The target is the C-type lectin domain of lymphocyte antigen 75.

Target sequence: YLNNLYKIIPKTLTWHSAKRECLKSNMQLVSITDPYQQAFLSVQALLHNSSLWIGLFSQDDELNFGWSDGKRLHFSRWAETNGQLEDCVVLDTDGFWKTVDCNDNQPGAICYY

Starting antibody Fv, numbered sequentially along each chain: VH: EVQLVESGGGLVQPGGSLKLSCAASGFTSSRSDVNWVRQAPGKGLEWVARIRKIAQNYDTYYADSVKDRFTISRDDSKNTAYLQMNNLKTEDTAVYYCARRGPSESSRFEYWGQGTLVTVSS VL: QTVVTQEPSLTVSPGGTVTLTCGSSTGAVEDADSVNWVQQKPGQAPRGLIGSTDYKYSGTPARFSGSLLGGKAALTLSGVQPEDEAEYYCLLRDGNLFVFGGGTKLTVL

In silico complex, binder last:
């Protein structure tokens, strides 16, 4: 995970707008697929002191989460408080993945590649 | 095939009550939000009520024009939403549509029923 | 109360390009307003076209596109067809509520 592989957009965005902003830079909303990548990004979320959009979303009401760039969902870091689920996902400052309404604003997003 | 079918419309006197139903079929889930939208004769669309999915505790929201008179509810086991309309007024005369999201979270108003006519008249 | 404003009517020639706009009384329209566009032909039920500003639904023809333009939401039809003659509504999110615009009647001559 080199610095030139990841970009944090420190801009208040909805999930769809965050995806669009990443695409403007020829990048994607991040897919977090291994624990080393997760650990690196958790530190970045903490240092930025903000929750950040990631590429994970539910395509339907069955909570079938998948990465927006098509990568397989097999690694996860869900928060224990998953009782009320929305369709989009942030990486929070505590390093956990939390569901959020896709149309709510978040203070930033993580792009990669 | 995805379908929404509204029913329960009819002619009613002012001050009366009706209960509308919105039956859904062909959806992969019964857990999406449901919205009621109405259209008075010769007028535009007006949003009426919303009921959230189970993950949001079935919370309900209403336009000011119907608040305290209309009650939206749902029965996910029947994949059906309801609109109980009480103390009906002539200005409530409209075609009532239900709407649900499509497969994307960005498609909140993709699917619509054909509507059911409510006429409030002396 | 949020008021959503659309052009009452617009006319376009077949094959032409037209842009419908959707403004809000509370200020500039942003992505968080979750703009939806709905088409309604005479005597028919409404049909969803676009959500979240620019997301096309699976049945929406490629000639339709959504954007934000000059502080308003915009629906652009490029290469207009006679069957596009309809009334077009925009819909904005206001917290947990929704507000429709007055609709734009598009005439294709």
């Amino acid at each position: 995970y080199l610095n030139n592989l990841y970009k944090i957009i420190p801009k208040t965005l909805t999930w769809h707008s965050a995806k669009r902003e990443c695409l403007k830079s020829n990048m994607q909303l991040v897919s977090i697929t291994d624990p080393y990548q997760q650990a690196f990004l958790s530190v970045q979320a903490l240092l930025h002191n903000s929750s950040l959009w990631i590429g994970l979303f539910s395509q339907d009401d069955e909570l079938n989460f998948g990465w927006s760039d098509g990568k397989r969902l097999h690694f996860s870091r869900w928060a224990e408080t998953n009782g009320q689920l929305e369709d989009c996902v942030v990486l929070d400052t505590d390093g956990f993945w939390k569901t959020v309404d896709c149309n709510d604003n978040q203070p930033g997003a993580i792009c990669y590649y | 095939e995805v379908q929404l079918v509204e029913s329960g419309g009819g002619l009613v006197q002012p001050g009366g009550s009706l209960k509308l139903s919105c039956a859904a079929s062909g959806f992969t889930s019964s857990r999406s939000d449901v919205n009621w939208v109405r259209q008075a004769p010769g007028k535009g669309l007006e949003w009426v009520a919303r009921i959230r999915k189970i993950a949001q505790n079935y919370d309900t929201y209403y336009a000011d024009s119907v608040k305290d008179r209309f009650t939206i509810s749902r029965d996910d086991s029947k994949n059906t939403a309801y609109l109980q309309m009480n103390n009906l007024k002539t200005e409530d005369t409209a075609v009532y549509y239900c709407a649900r999201r499509g497969p994307s979270e960005s498609s909140r108003f993709e699917y619509w029923g054909q509507g059911t006519l409510v006429t409030v008249s002396s | 109360q949020t008021v959503v404003t659309q052009e009452p009517s617009l006319t376009v020639s077949p094959g032409g390009t037209v842009t419908l706009t959707c403004g809000s009384s509370t200020g500039a329209v942003e992505d968080a307003d979750s703009v939806n566009w709905v088409q309604q032909k005479p005597g028919q039920a409404p049909r969803g076209l676009i959500g979240s500003t620019d997301y096309k639904y699976s049945g929406t023809p490629a000639r339709f596109s959504g954007s934000l333009l000059g502080g308003k939401a915009a629906l652009t039809l490029s290469g207009v067809q006679p069957e596009d003659e309809a009334e077009y509504y925009c819909l904005l999110r206001d917290g947990n509520l929704f507000v429709f615009g007055g609709g734009t009647k598009l005439t294709v001559l």

All structures and binding outcomes here are predictions from computer models, not measurements.

## Variant 1: VH E105N and S107P

After VH E105N and S107P in CDR-H3, the predicted affinity is higher. The starting design has no reliable pose, whereas this variant settles on the target. VH N105 hydrogen-bonds to the target S58 backbone, bonds through its own backbone to target H16, and rests against target D87 and C102. VH P107 lies against target H16. Removing a negative charge near target D87 plausibly helps, although the proline may also contribute. This variant becomes the baseline.

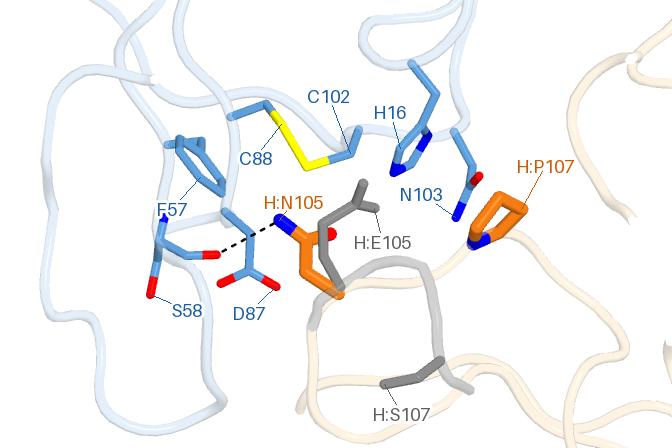
VH E105N and S107P near target H16, S58, D87 and C102, with old side chains gray, new ones orange and target residues blue. These views use one predicted model apiece and draw its polar contacts as dashes; the text goes by what most predictions agree on, which may be fewer bonds.

## Variant 2: VH N105D and VL A32L

Following VH N105D and VL A32L, the antibody is expected to bind far less tightly, and its pose becomes uncertain. Aspartate returns a negative charge to the neighborhood of target D87. Leucine may crowd the spot where VL A32 meets target T12 and N105. Neither mutation is kept.

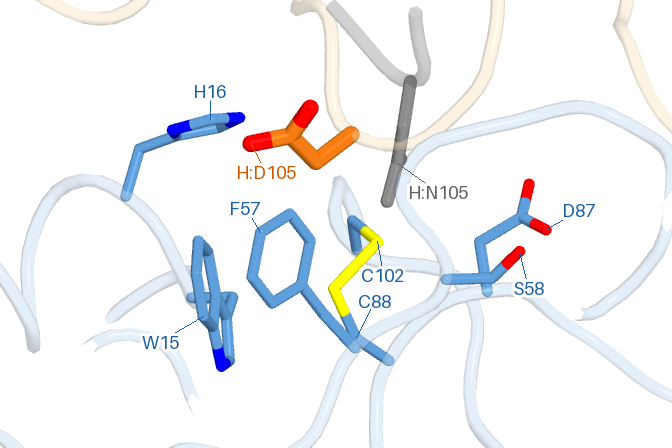
VH N105D near target H16, S58 and D87.

## Variant 3: VH Q56K and VL D54W

The binder with VH Q56K and VL D54W is a weaker predicted hit than the baseline, which stays. No dependable pose emerges. In the baseline, VH Q56 hydrogen-bonds to target E86, and VL D54 forms a salt bridge with target R20 that tryptophan cannot reproduce.

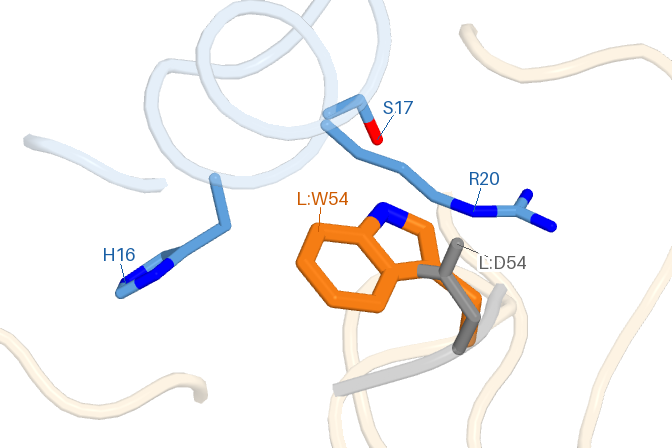
VL D54W near target H16, S17 and R20.

## Variant 4: VH F27A and R31W

Taken together, VH F27A and R31W are a large predicted loss for binding and are discarded. VH F27 only grazes target D61, but VH R31 pairs with target D87, bonds to the target L85 backbone and lies against target D61 and L63. Replacing the arginine seems the likelier cause, though the variant has no clear pose to inspect.

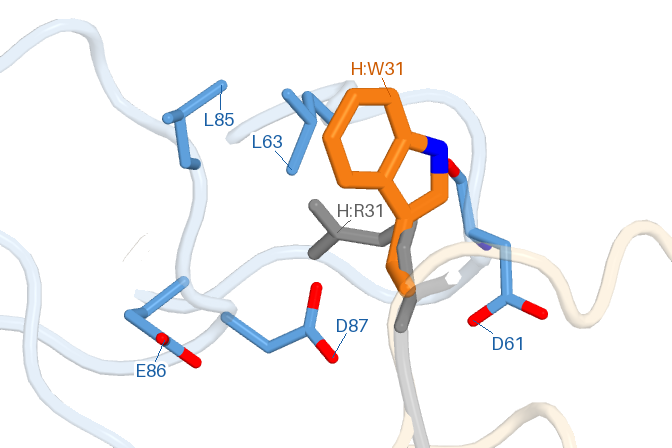
VH R31W near target D61, L63, L85 and D87.

## Variant 5: VH Q56K and VL S52T

After VH Q56K and VL S52T, the modelled affinity is lower, so the baseline stands. VL S52 skims target T14, H16, S17 and N103, where a branched side chain may fit poorly. VH Q56K has now accompanied two losses despite complementing the charge of target E86, but the unresolved pose leaves the cause open.

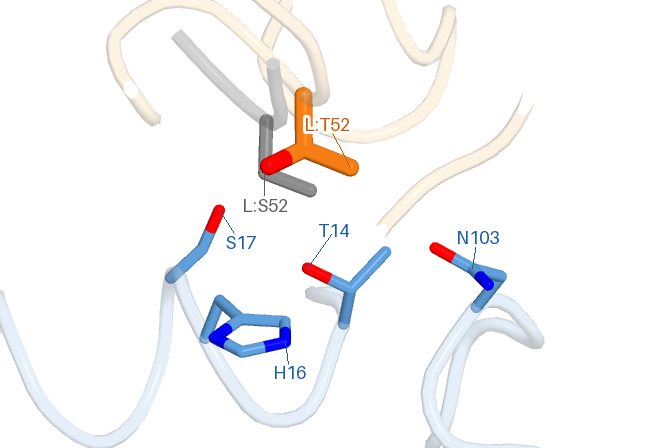
VL S52T near target T14, H16, S17 and N103.

## Variant 6: VH R31I and VL D54Y

Following VH R31I and VL D54Y, the antibody is predicted to bind much less tightly, with no settled pose. Both mutations remove a charge used in a salt bridge, to target D87 and R20 respectively. The pair is dropped.

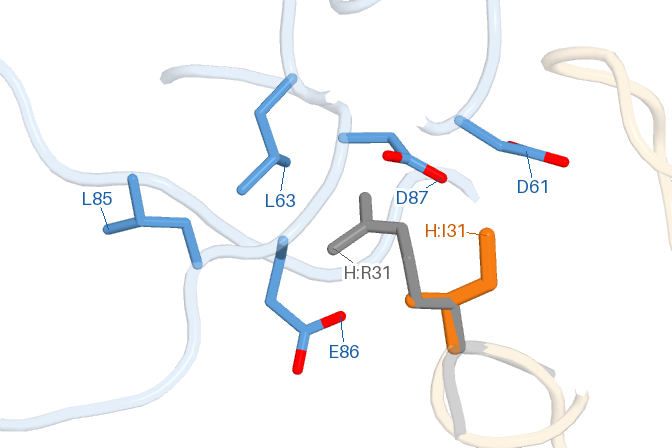
VH R31I near target D61, L63 and D87.

## Variant 7: VH T28Y and A55H

The binder with VH T28Y and A55H is a far weaker predicted hit and is set aside. In the baseline, VH T28 hydrogen-bonds to target D61 and VH A55 sits against target E86. Rings may be too bulky at either site, but the model cannot place this variant reliably.

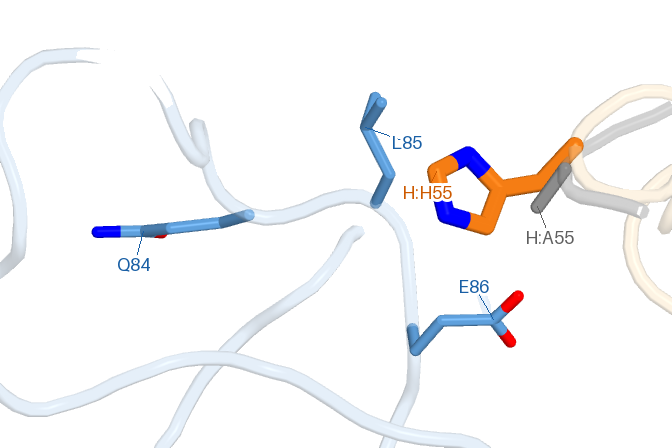
VH A55H near target Q84, L85 and E86.

## Variant 8: VH T28R and P103Y

On balance, VH T28R and P103Y leave predicted binding about the same. VH R28 still hydrogen-bonds to target D61. VH Y103 loses the proline's backbone bond to that residue and only brushes target Q59, while VH N105 loses its packing against target D87. New bonds from VH S104 to the backbone of target S58, Q59 and D60 may compensate. The baseline is unchanged.

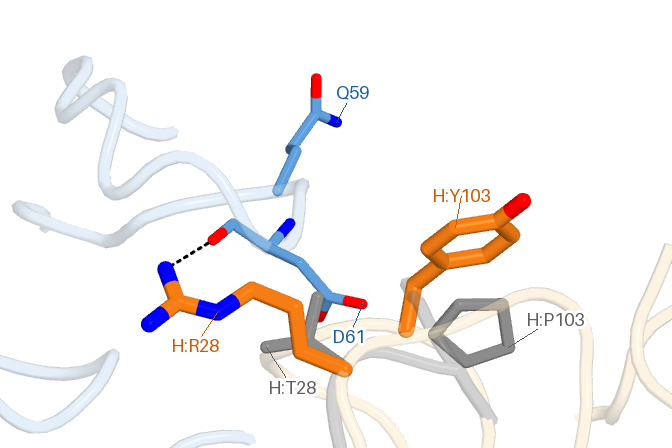
VH T28R and P103Y near target Q59 and D61.

## Variant 9: VH R31N and N105K

After VH R31N and N105K, the computed affinity is far lower and the pose is uncertain. The first mutation gives up the salt bridge to target D87. The second puts a long, charged side chain where asparagine fits among target H16, S58, D87 and C102. This variant cannot separate their effects and is not retained.

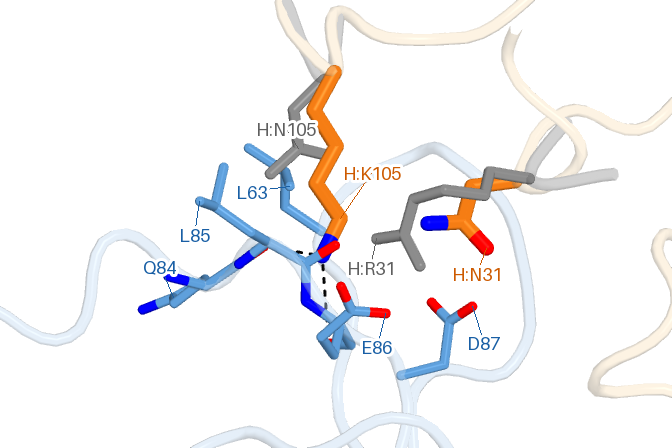
VH N105K and R31N near target L63, E86 and D87, with the old binder laid onto the new pose.

## Variant 10: VH F27Y and VL A32L

Following VH F27Y and VL A32L, the antibody is expected to bind less tightly than the baseline, which remains. No convincing pose is found. VH F27 has little contact to lose, whereas VL A32 nestles against target T12 and bonds through its backbone to target N105. A second loss involving this leucine suggests limited room.

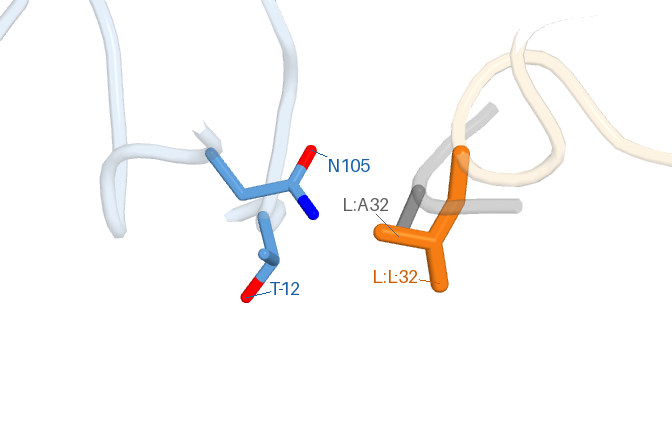
VL A32L near target T12 and N105.

## Variant 11: VH R31Y and S106N

The binder with VH R31Y and S106N is a much weaker predicted hit, lacks a defined pose and is rejected. Tyrosine cannot replace the arginine's charge pairing with target D87. VH S106 bonds to target N103 through its backbone, so that contact says little about the effect of asparagine.

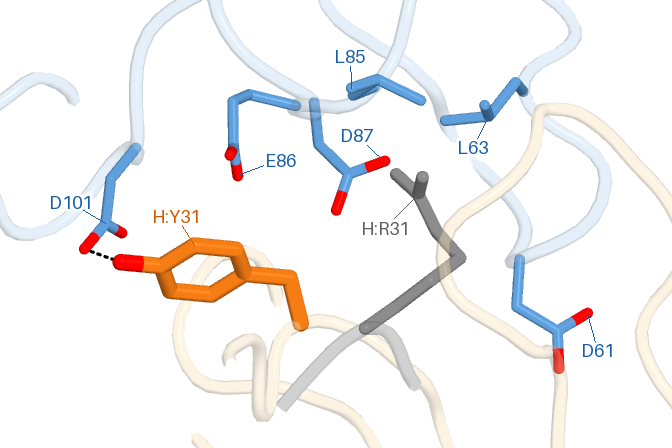
VH R31Y near target D61, L63 and D87.

## Variant 12: VH R31N and VL R93I

As a pair, VH R31N and VL R93I are a predicted gain for binding. VH N31 replaces the arginine's contacts with hydrogen bonds to target D61 and D87. VL R93 only grazes target N105, and isoleucine makes no lasting contact. VH N105 gains a backbone bond to target Q59 but stops packing against target D87, and VH T28 loses its backbone bond to target D61.

These exchanges do not clearly explain the gain, but they point to VH N105K as the likelier problem in variant 9. Both mutations enter the baseline.

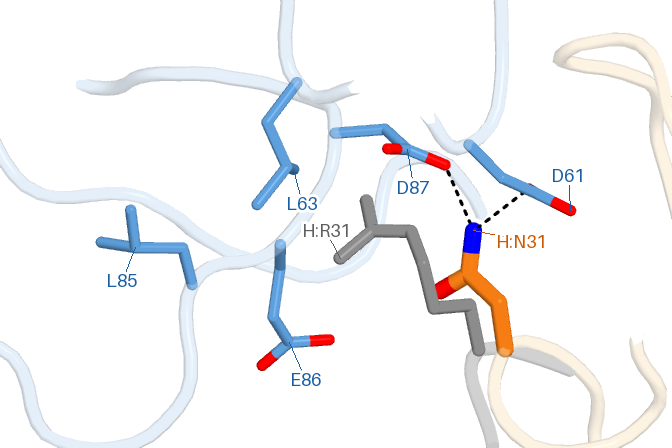
VH R31N near target D61, L85 and D87.

## Variant 13: VL A32S and S52Y

After VL A32S and S52Y, the predicted affinity is much lower, with no trustworthy pose. In the current baseline, VL S52 hydrogen-bonds to target T14 and S17, in a space that tyrosine may overfill. Serine at VL 32 also makes the contact with target T12 more polar. Neither is carried forward.

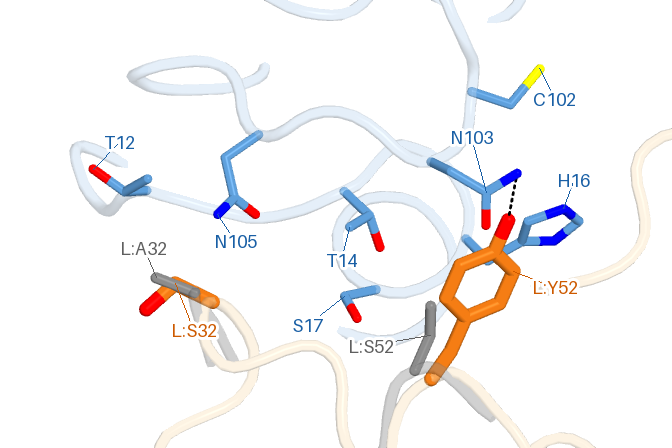
VL S52Y and A32S near target T12, T14, S17 and N105.

## Variant 14: VH K53Y and VL S34N

Following VH K53Y and VL S34N, the antibody is predicted to bind far more tightly. VH Y53 exchanges the lysine's salt bridges with target E86 and D101 for hydrogen bonds while still lying against both. VL N34 hydrogen-bonds to target N105, which the shorter serine hardly reaches.

Elsewhere, VH N31 gains a bond to the target L85 backbone, and VH N105 returns to target D87 while releasing target Q59. Either mutation may drive the improvement, and both join the baseline.

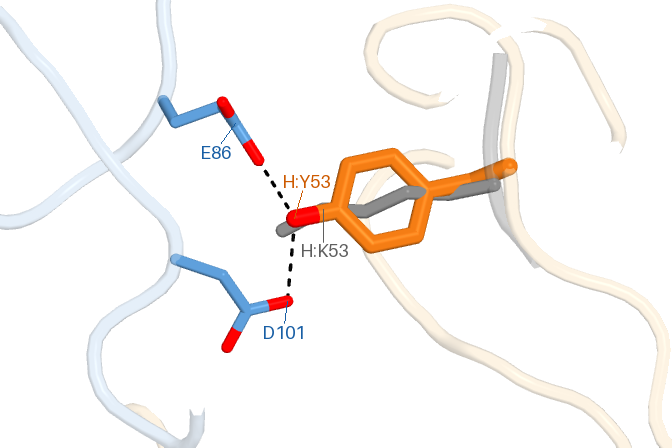
VH K53Y near target E86 and D101.

## Variant 15: VL D31H and S52Q

The binder with VL D31H and S52Q is a far weaker predicted hit. Histidine stays against target S17 but loses the salt bridges to target K11 and R20. This probably outweighs both the relief of repulsion from target E21 and the new bond from VL Q52 to target N103. Backbone bonds from VH N105 to target H16 and from VL A32 to target T12 also disappear. The baseline holds.

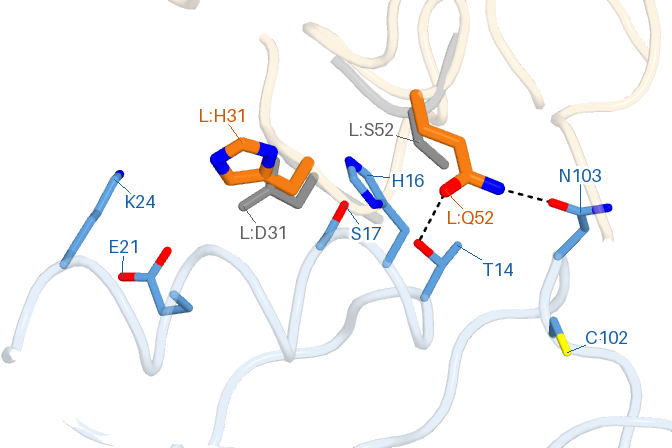
VL D31H and S52Q near target T14, S17, E21 and N103.

## Variant 16: VH N31H and R108Y

Overall, VH N31H and R108Y are a loss for modelled binding and are not adopted. Histidine trades the bond to the target L85 backbone for packing against target L63. Tyrosine preserves the contacts with target N103 but not the salt bridge to target D104. VH N105 also loses contact with target S58 and D87, and VL D31 its salt bridge to target K11, so the cost may be spread across the interface.

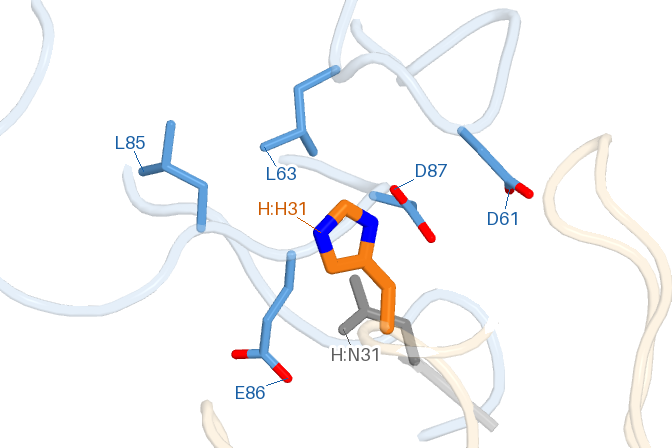
VH N31H near target L63, L85 and D87.

## Variant 17: VH P107N and VL T53D

After VH P107N and VL T53D, the computed affinity is far lower, and both are left out. VL D53 gains a salt bridge to target R20 and rests on target H16, while VH residue 107 still only brushes target N103. The pose shifts, adding some hydrogen bonds but removing the packing of VH Y53 against target D101 and VH A55 against target Q84. The contacts alone do not explain so large a loss; proline's rigidity may matter.

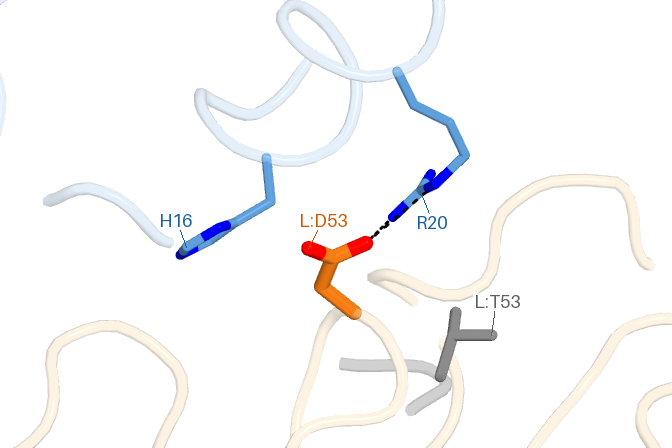
VL T53D near target H16 and R20, with the old binder laid onto the new pose.

## What the predictions favor

The best design is variant 14, predicted to bind far better than the start and modelled with a confident interface. It carries VH R31N, K53Y, E105N and S107P, with VL S34N and R93I.

Final sequence: VH: EVQLVESGGGLVQPGGSLKLSCAASGFTSSNSDVNWVRQAPGKGLEWVARIRYIAQNYDTYYADSVKDRFTISRDDSKNTAYLQMNNLKTEDTAVYYCARRGPSNSPRFEYWGQGTLVTVSS VL: QTVVTQEPSLTVSPGGTVTLTCGSSTGAVEDADNVNWVQQKPGQAPRGLIGSTDYKYSGTPARFSGSLLGGKAALTLSGVQPEDEAEYYCLLIDGNLFVFGGGTKLTVL

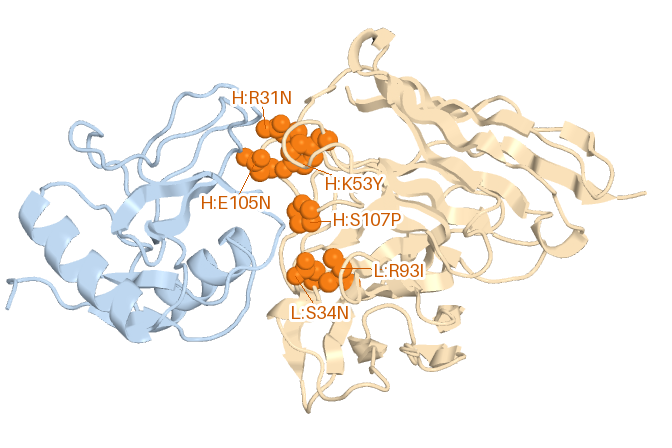
The final complex, with the target pale blue, the binder pale orange and side chains that differ from the start as orange spheres.

The predictions favor a mixture of neutral polar and basic side chains against the target's acidic loops. Asparagine suits VH 31 and VH 105 near target L85 and D87, while VH Y53 and Q56 hydrogen-bond to target E86. Arginines supply the salt bridges: VH R52 to target D101 and D104, VH R101 to target D60 and D87, and VH R108 to target D104. The target's basic patch instead favors acids, with VL D31 facing target K11 and R20, and VL D54 also facing target R20. VL N34 bonds to target N105, and VH P107 may steady CDR-H3.

Although every mutation is tested in a pair, the pattern argues against either charge at VH 105, rings or hydrophobic groups at VH 31, and added bulk at VL 32, VL 52 or VH 55. It favors keeping the final design's salt bridges, without assuming that every target acid needs a positive partner.